Mutational analysis of a nanobody designed against a DUF1508 domain-containing protein

The target was a DUF1508 domain-containing protein from an unclassified Microbacterium.

Target sequence, possibly a single domain of the protein: MNKSDFDEVVRVERLGRWLARSEPSGATANKLCLFERAGTWYTVTTDERAGVIETTRRSYSNQSEALADAVEGLRFLRDVLSPGRGLDGA

Starting nanobody, numbered sequentially rather than by an antibody scheme: QVQLAESGGGLVQPGGSLRLSCSASGGTRSILVMGWYRQAPGKQRELVASILLAQRDSTNYADSVKGRFTISRDNVEKRVYLEMNNLKPEDTAVYYCNAEAFRGDYWGQGTQVTVSS

Predicted complex (target, then binder):
Amino acid sequence: MNKSDFDEVVRVERLGRWLARSEPSGATANKLCLFERAGTWYTVTTDERAGVIETTRRSYSNQSEALADAVEGLRFLRDVLSPGRGLDGA
Amino acid sequence: QVQLAESGGGLVQPGGSLRLSCSASGGTRSILVMGWYRQAPGKQRELVASILLAQRDSTNYADSVKGRFTISRDNVEKRVYLEMNNLKPEDTAVYYCNAEAFRGDYWGQGTQVTVSS
């Protein structure tokens, strides 16, 4: 998956709410963080308290694999966190 | 709430094999990662293997178990497995199932694995 295709999927499927194009910070809650550092691509997911869920961290040797996998992660977040598809009831 | 139930521990000789199983129940839709941790007496709990459920299946392993242990999941049931091959005395520990979700971190009660001649 190239960047142009990724950007279109994010727009059309309205996945941008769940995407951070940066390393995680104390302000990134319920996001898939997608970023590059020193030629390596990463995904990592944050919880509702903006905590980093380190066991979700994955590295990729190329952008194409990172983008394809990020789309799958963004769809998961949308499906779990969108209104009407909610998490735990009492 | 997510409940985890482990099975498959026991006593085995060096070079032997065991398969651990963990079943998740309750509000399992929000689980992002499942995995296995272990704790030997006098040591800190350490990650053994994890499998990412929220994306394409992707696994991580501790260096000490790479090539010997395999984590997998059952697509039909909310269950993960740890296949442990070529077991060594240093693998002796209590093995805990773990599930990480958006709303919490859940642990099983642990199952003892003992590797001894």

All structures and changes in binding were predicted computationally, and none was measured in the laboratory.

The first trial introduced Ala101→Ser in CDR3 of the binder, after which the complex was predicted to be more stable. Alanine had only grazed target Ile53, and serine grazed both Ile53 and Asp47. The clearer changes were on either side: binder Phe102 gained a backbone-to-backbone hydrogen bond with target Glu48 and packing against Phe76, while the backbone of binder Arg103 bonded to target Arg49. Serine may therefore have acted by adjusting the loop. The variant became the parent, the design on which further mutations were made.

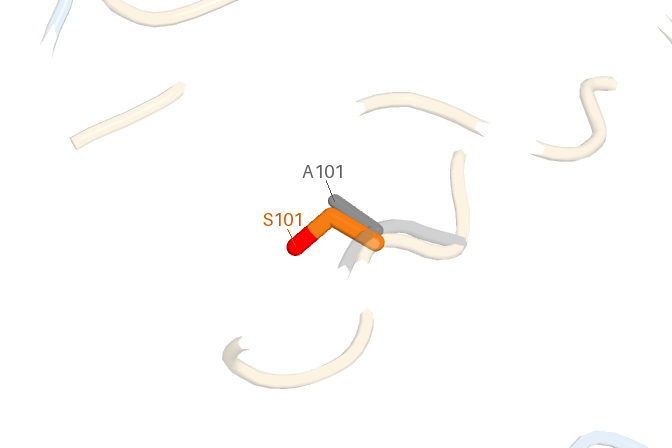
Ala101→Ser, with the old side chain in gray and the new one in orange; target residues, blue in the close-ups, are too distant to appear here. Only one of the repeated predictions is pictured each time, with dashes for its possible hydrogen bonds; the text counts only contacts that most of the models share.

Trial 2 combined Ala54→Pro and Ser58→Val in CDR2, and the binder showed a large predicted loss in affinity relative to the parent. Proline lay against target Phe76, as alanine had. Valine still touched target Arg58 but made neither of serine's hydrogen bonds to it, and the backbone of binder Arg56 lost its bond to target Asp69. Proline and valine both restrict the backbone and might have distorted the loop, but their effects were not separated. The pair was discarded.

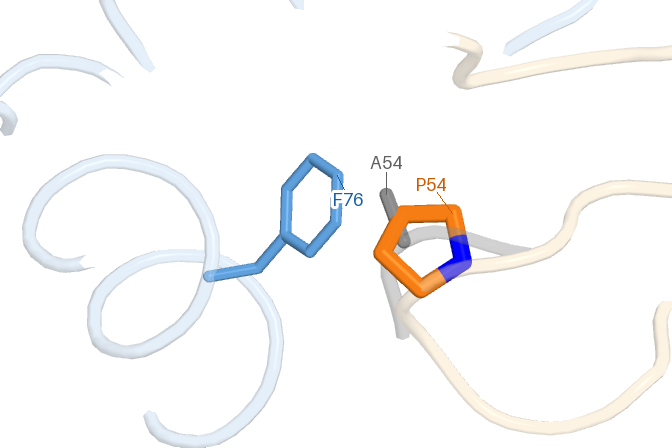
Ala54→Pro, shown with target Phe76.

In trial 3, the modelled affinity of the CDR2 variant Leu52→Ser came out behind that of the parent. Leucine had rested against target Thr56 and Arg58, whereas the short, polar serine scarcely reached Arg58. Binder Arg56 exchanged its contacts with target Asp69 for a salt bridge to Glu72, binder Gln55 gained a bond to the backbone of target Asp69, and binder Phe102 lost its packing against target Phe76. The new polar contacts apparently did not compensate for those lost, and leucine was retained.

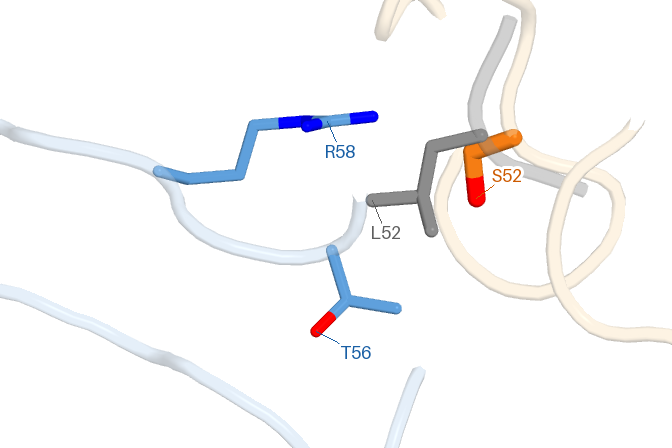
Leu52→Ser, shown with target Thr56 and Arg58.

Trial 4 tested Glu100→Asp in CDR3, which was predicted to be beneficial for binding. Glutamate had packed against target Ile53 and Thr55 and formed a hydrogen bond to the threonine. Aspartate, one methylene shorter, kept the bond and the Ile53 contact but gave up the packing against Thr55. No added contact explained the gain, although a less flexible side chain may make the same bond at a lower entropic cost. Asp100 was carried forward.

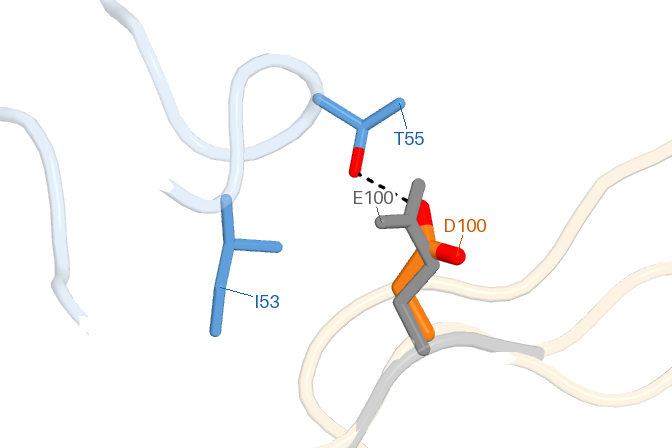
Glu100→Asp, shown with target Ile53 and Thr55.

Following Ser30→Glu in CDR1 and Phe102→Leu in CDR3, made together in trial 5, the modelled complex was more stable. The longer glutamate packed against target Val80, which serine had only brushed. Leucine preserved the backbone hydrogen bond with target Glu48 and the hydrophobic contacts with Leu77 and Leu81, but lacked the ring's contacts with Thr45, Phe76 and Val80. An aliphatic side chain plausibly suited the two leucines on this target helix, with CDR1 now covering Val80. Neither mutation could be credited alone, and both entered the parent.

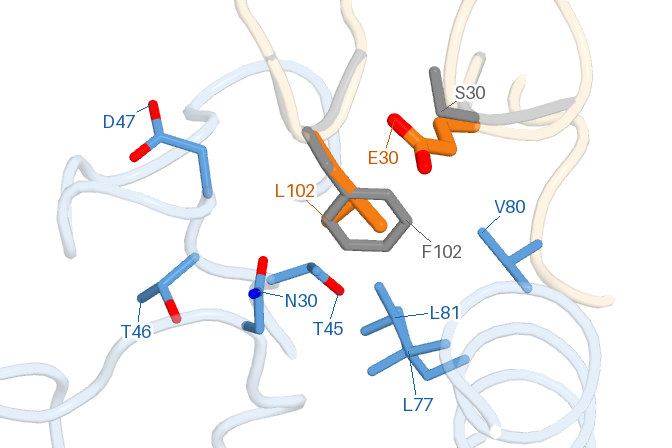
Phe102→Leu and Ser30→Glu, shown with target residues including Thr45, Leu77, Val80 and Leu81.

After Leu52→Tyr in trial 6, the binder showed a computed loss in affinity. Tyrosine contacted target Thr56 and Arg58, as leucine had. Further along CDR2, however, binder Gln55 lost its hydrogen bond to target Thr43, and binder Arg56 lost both its backbone bond and its packing with target Asp69. The bulky ring may have been accommodated at the expense of the neighbouring loop. The parent was unchanged.

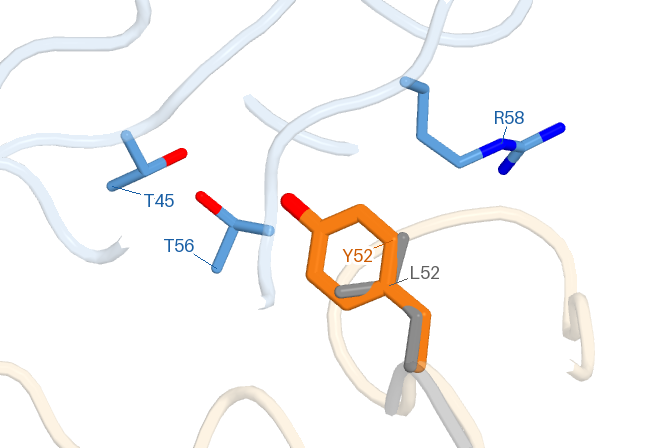
Leu52→Tyr, shown with target Thr45, Thr56 and Arg58.

Trial 7 made the CDR1 variant Leu32→Asn, whose predicted affinity fell far behind that of the parent. Leucine had lain against target Thr45 and Thr56, whose methyl groups can offer a nonpolar surface. Asparagine is similar in size, but its amide is costly to bury without hydrogen-bonding partners. That explanation remained tentative, because the variant could not be placed reliably on the target and its contacts were unknown. The mutation was dropped.

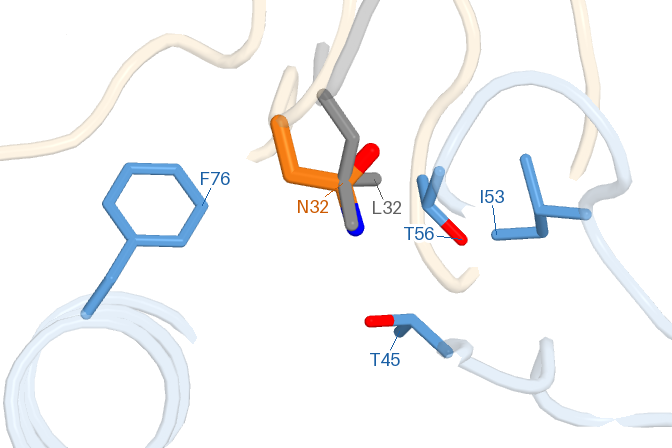
Leu32→Asn, shown with target Thr45, Ile53, Thr56 and Phe76.

Trial 8 paired Leu52→Asn with Leu102→Trp, a combination predicted to be strongly detrimental to binding. Asparagine made only marginal contact with target Thr56 and none with Arg58. Tryptophan lay against target Asn30, Asp47, Glu48 and Leu81, a largely polar set, without leucine's Leu77 contact or backbone bond to Glu48. Binder Leu32, Arg56 and Arg103 also lost packing against target Thr45, Asp69 and Glu48, respectively, although binder Gln55 gained a bond to the Asp69 backbone. The disruption thus reached all three CDRs and could not be assigned to either mutation. Neither was kept.

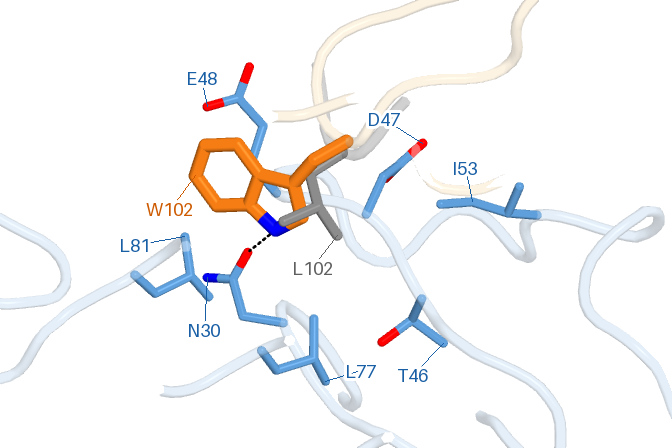
Leu102→Trp, shown with target residues including Asn30, Asp47, Glu48, Leu77 and Leu81.

Following Asp100→Trp in trial 9, the complex was predicted to be less stable. The indole packed against target Ile53 and Thr55, but aspartate's hydrogen bond to Thr55 was gone. Together with trial 4, this suggested that a compact partner for the threonine hydroxyl was worth more here than additional contact surface. Asp100 stayed in place.

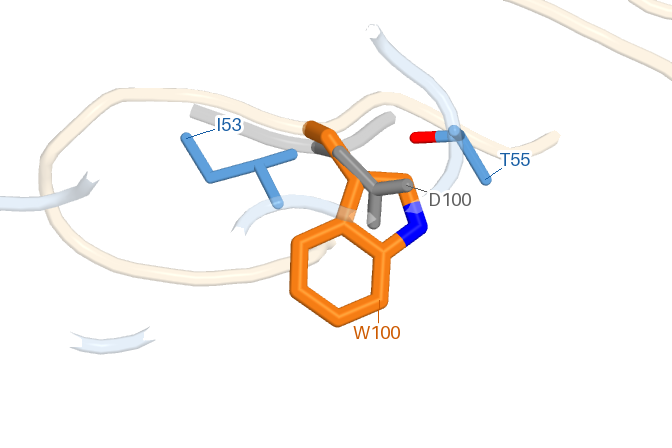
Asp100→Trp, shown with target Ile53 and Thr55.

After Leu53→Val in CDR2, in trial 10, the binder showed approximate parity with the parent in modelled affinity. Leucine had only skimmed target Phe76, and valine made no consistent contact with the target. Binder Arg56 lost its packing against target Asp69 at no evident cost. Binder position 53 appeared to be peripheral to the interface, and the mutation was not adopted.

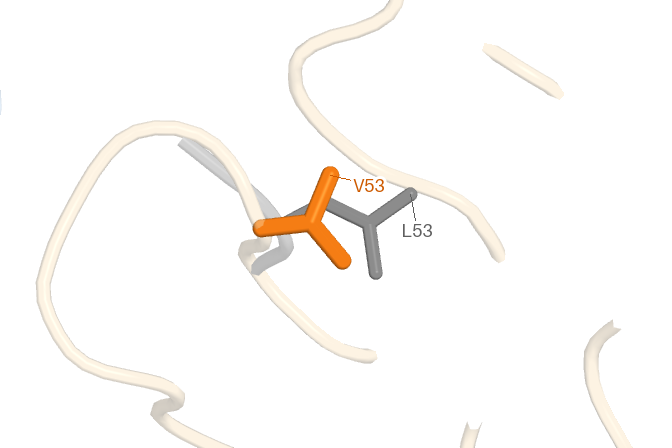
Leu53→Val, with no target residue near enough to be drawn.

In trial 11, the variant carrying Leu52→Phe and Leu102→Ile came out far behind the parent in predicted affinity. Phenylalanine maintained contact with target Thr56 and Arg58. Binder Ser58, however, lost its backbone bond and packing with that arginine, which instead bonded to the backbone of binder Arg56. Isoleucine kept the backbone bond with target Glu48 and the contact with Leu81 but no longer packed against Leu77, perhaps because it branches closer to the main chain. The pair was rejected.

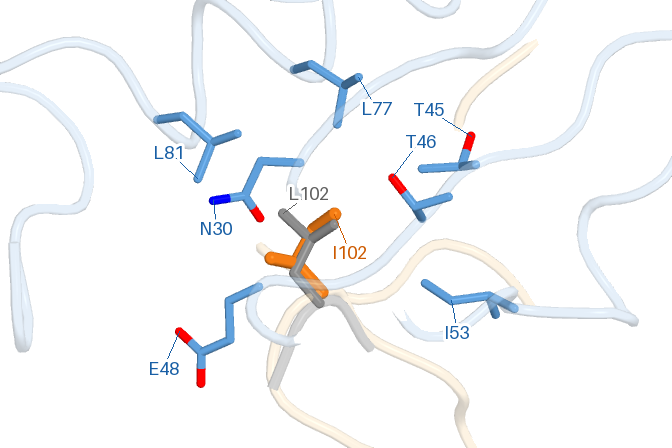
Leu102→Ile, shown with target residues including Glu48, Leu77 and Leu81.

Trial 12 tested Leu52→Phe alone, which was computed to be detrimental to binding. The ring again took over leucine's contacts with target Thr56 and Arg58, and the same rearrangement occurred at binder Ser58 and Arg56. The loss was smaller than in trial 11, implying that Ile102 had added a penalty there. As with tyrosine, a rigid aromatic ring seemed a poor fit at binder position 52, and the parent was retained.

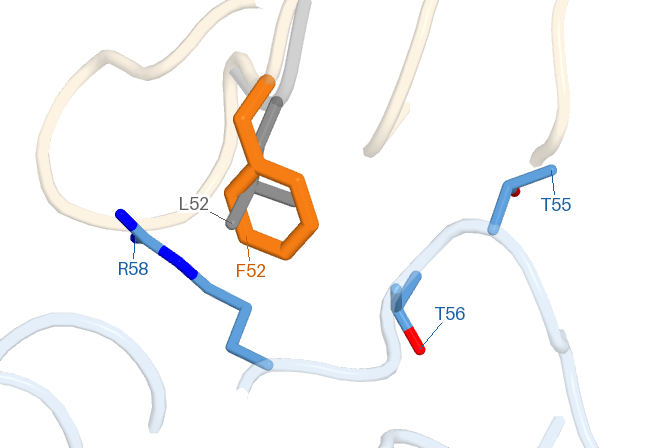
Leu52→Phe, shown with target Thr55, Thr56 and Arg58.

Following Leu52→Met in trial 13, the predicted complex was about as stable as that of the parent. Methionine, flexible and close to leucine in volume, covered the same target residues, Thr56 and Arg58. Binder Ser58 again lost its backbone bond and packing with target Arg58, so those losses alone were unlikely to explain the phenylalanine result. Side-chain size and shape offered a more consistent explanation. With no gain from methionine, Leu52 was kept.

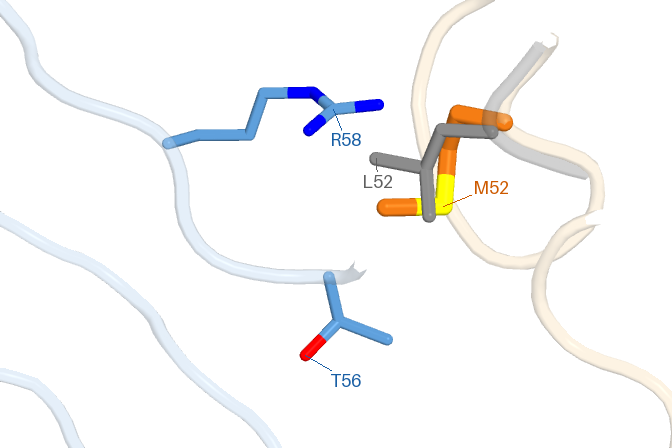
Leu52→Met, shown with target Thr56 and Arg58.

Trial 14 combined Leu52→Ile with the reversion Leu102→Phe, after which the binder was expected to lose affinity. Isoleucine still touched target Thr56 and Arg58, and phenylalanine added target Thr45, Phe76 and Val80 to the contacts made by Leu102. Binder Leu32 gained packing against target Ile53, while the backbone bond to target Arg58 passed from binder Ser58 to Arg56. The broader contacts did not explain the decline, and the two mutations were not tested separately. Both were set aside.

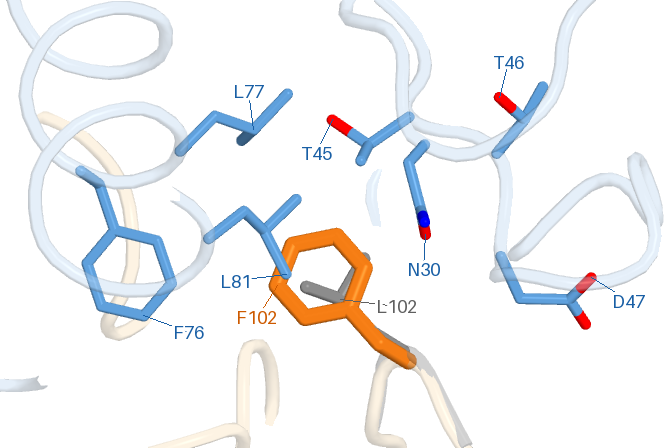
Leu102→Phe, shown with target residues including Thr45, Phe76, Leu77 and Leu81.

Trial 15 introduced Val33→Ala in CDR1 and Ser58→Asn in CDR2, and the computed affinity of this variant trailed that of the parent. Valine had spanned target Thr55 and Thr56, whereas alanine reached only Thr55. Asparagine packed against target Arg58 without serine's hydrogen bonds, and the backbone of binder Arg56 gained a bond to that arginine. Either the smaller nonpolar surface or the altered bonding could have been responsible. The parent stood.

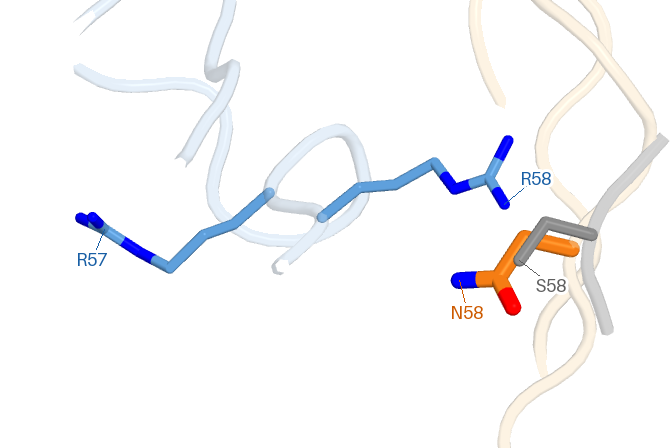
Ser58→Asn, shown with target Arg57 and Arg58.

In trial 16, Ser58→His was predicted to be essentially neutral for binding. Histidine lay against target Arg58 but formed neither of serine's hydrogen bonds, and binder Arg103 lost its backbone bond to target Arg49. The serine bonds therefore seemed dispensable, at least with histidine present. This raised the possibility that Ala54→Pro and Val33→Ala had contributed to the earlier losses, without establishing it. Ser58 was retained.

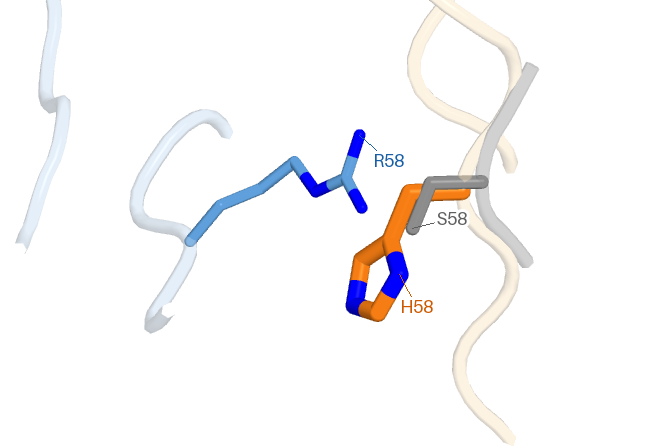
Ser58→His, shown with target Arg58.

Following Arg103→Lys in CDR3, in trial 17, the modelled stability of the complex was about the same. Lysine reproduced arginine's packing and salt bridge with target Glu48, although the backbone bond to target Arg49 was absent. Either long, positively charged side chain apparently sufficed beside this acidic loop residue. The mutation was not carried forward.

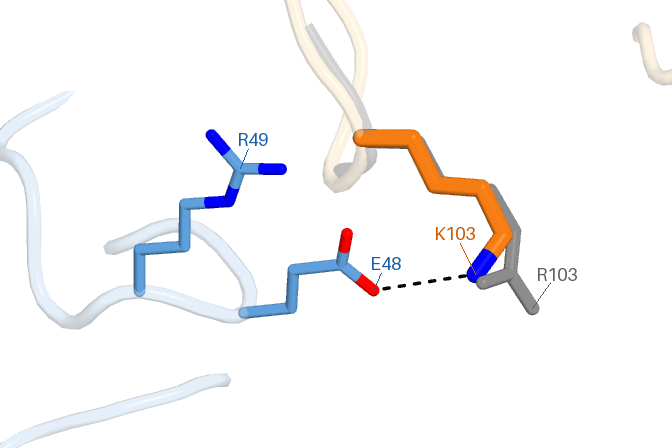
Arg103→Lys, shown with target Glu48 and Arg49.

After Arg29→Lys in CDR1, in trial 18, the binder roughly matched the parent in predicted affinity. Arginine had donated a hydrogen bond to the backbone of target Asp79, whereas lysine made only glancing contact with target Phe76 and Val80. The bond probably contributed little, as is common where water can compete. The parent was again unchanged.

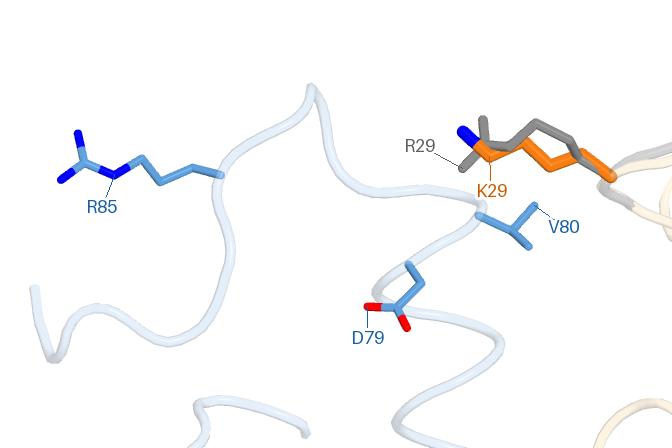
Arg29→Lys, shown with target Asp79, Val80 and Arg85.

The best design overall was the one obtained in trial 5, carrying Ser30→Glu, Glu100→Asp, Ala101→Ser and Phe102→Leu. It was predicted to bind far better than the starting nanobody, and its interface was modelled with confidence.

Final nanobody sequence: QVQLAESGGGLVQPGGSLRLSCSASGGTREILVMGWYRQAPGKQRELVASILLAQRDSTNYADSVKGRFTISRDNVEKRVYLEMNNLKPEDTAVYYCNADSLRGDYWGQGTQVTVSS

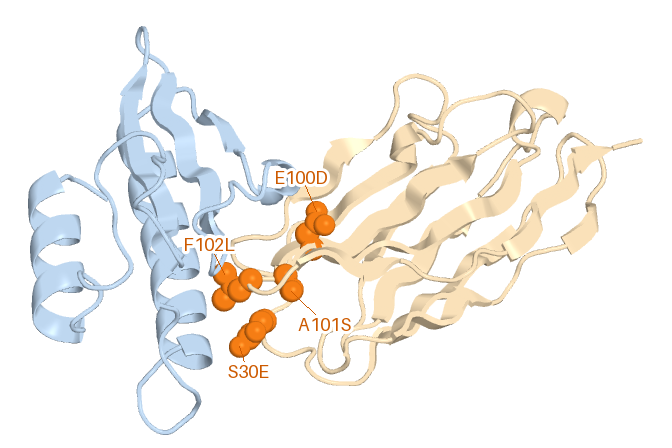
The final complex, with the target in pale blue, the binder in pale orange and the side chains that differ from the starting design as orange spheres.

Taken together, the predictions favored moderately sized nonpolar side chains against the target's threonines and helical leucines. These were binder Leu32 against target Thr45 and Thr56, leucine or methionine at binder position 52 against target Thr56 and Arg58, and, on the evidence of paired mutations only, binder Val33 against target Thr55 and Thr56 and binder Leu102 against target Leu77 and Leu81. In CDR3, they also favored a short hydrogen-bond acceptor at position 100 facing target Thr55, and serine over alanine at 101, while arginine and lysine served equally at 103 beside target Glu48. Binder Glu30 reached target Val80, though its own contribution was unresolved. Binder Gln55 and Arg56, never mutated, supplied polar contacts to target Thr43, Asp69 and Glu72, and losses of the Arg56 backbone bond to Asp69 accompanied weaker predicted binding.

The changes to avoid, according to the predictions, were asparagine at binder position 32, a small polar or an aromatic side chain at 52, tryptophan at 100 and probably isoleucine at 102. Proline at 54, alanine at 33 and tryptophan at 102 fared poorly but were seen only in combinations. Across the series, the fit of a side chain appeared to matter more than its bulk or the breadth of its contacts.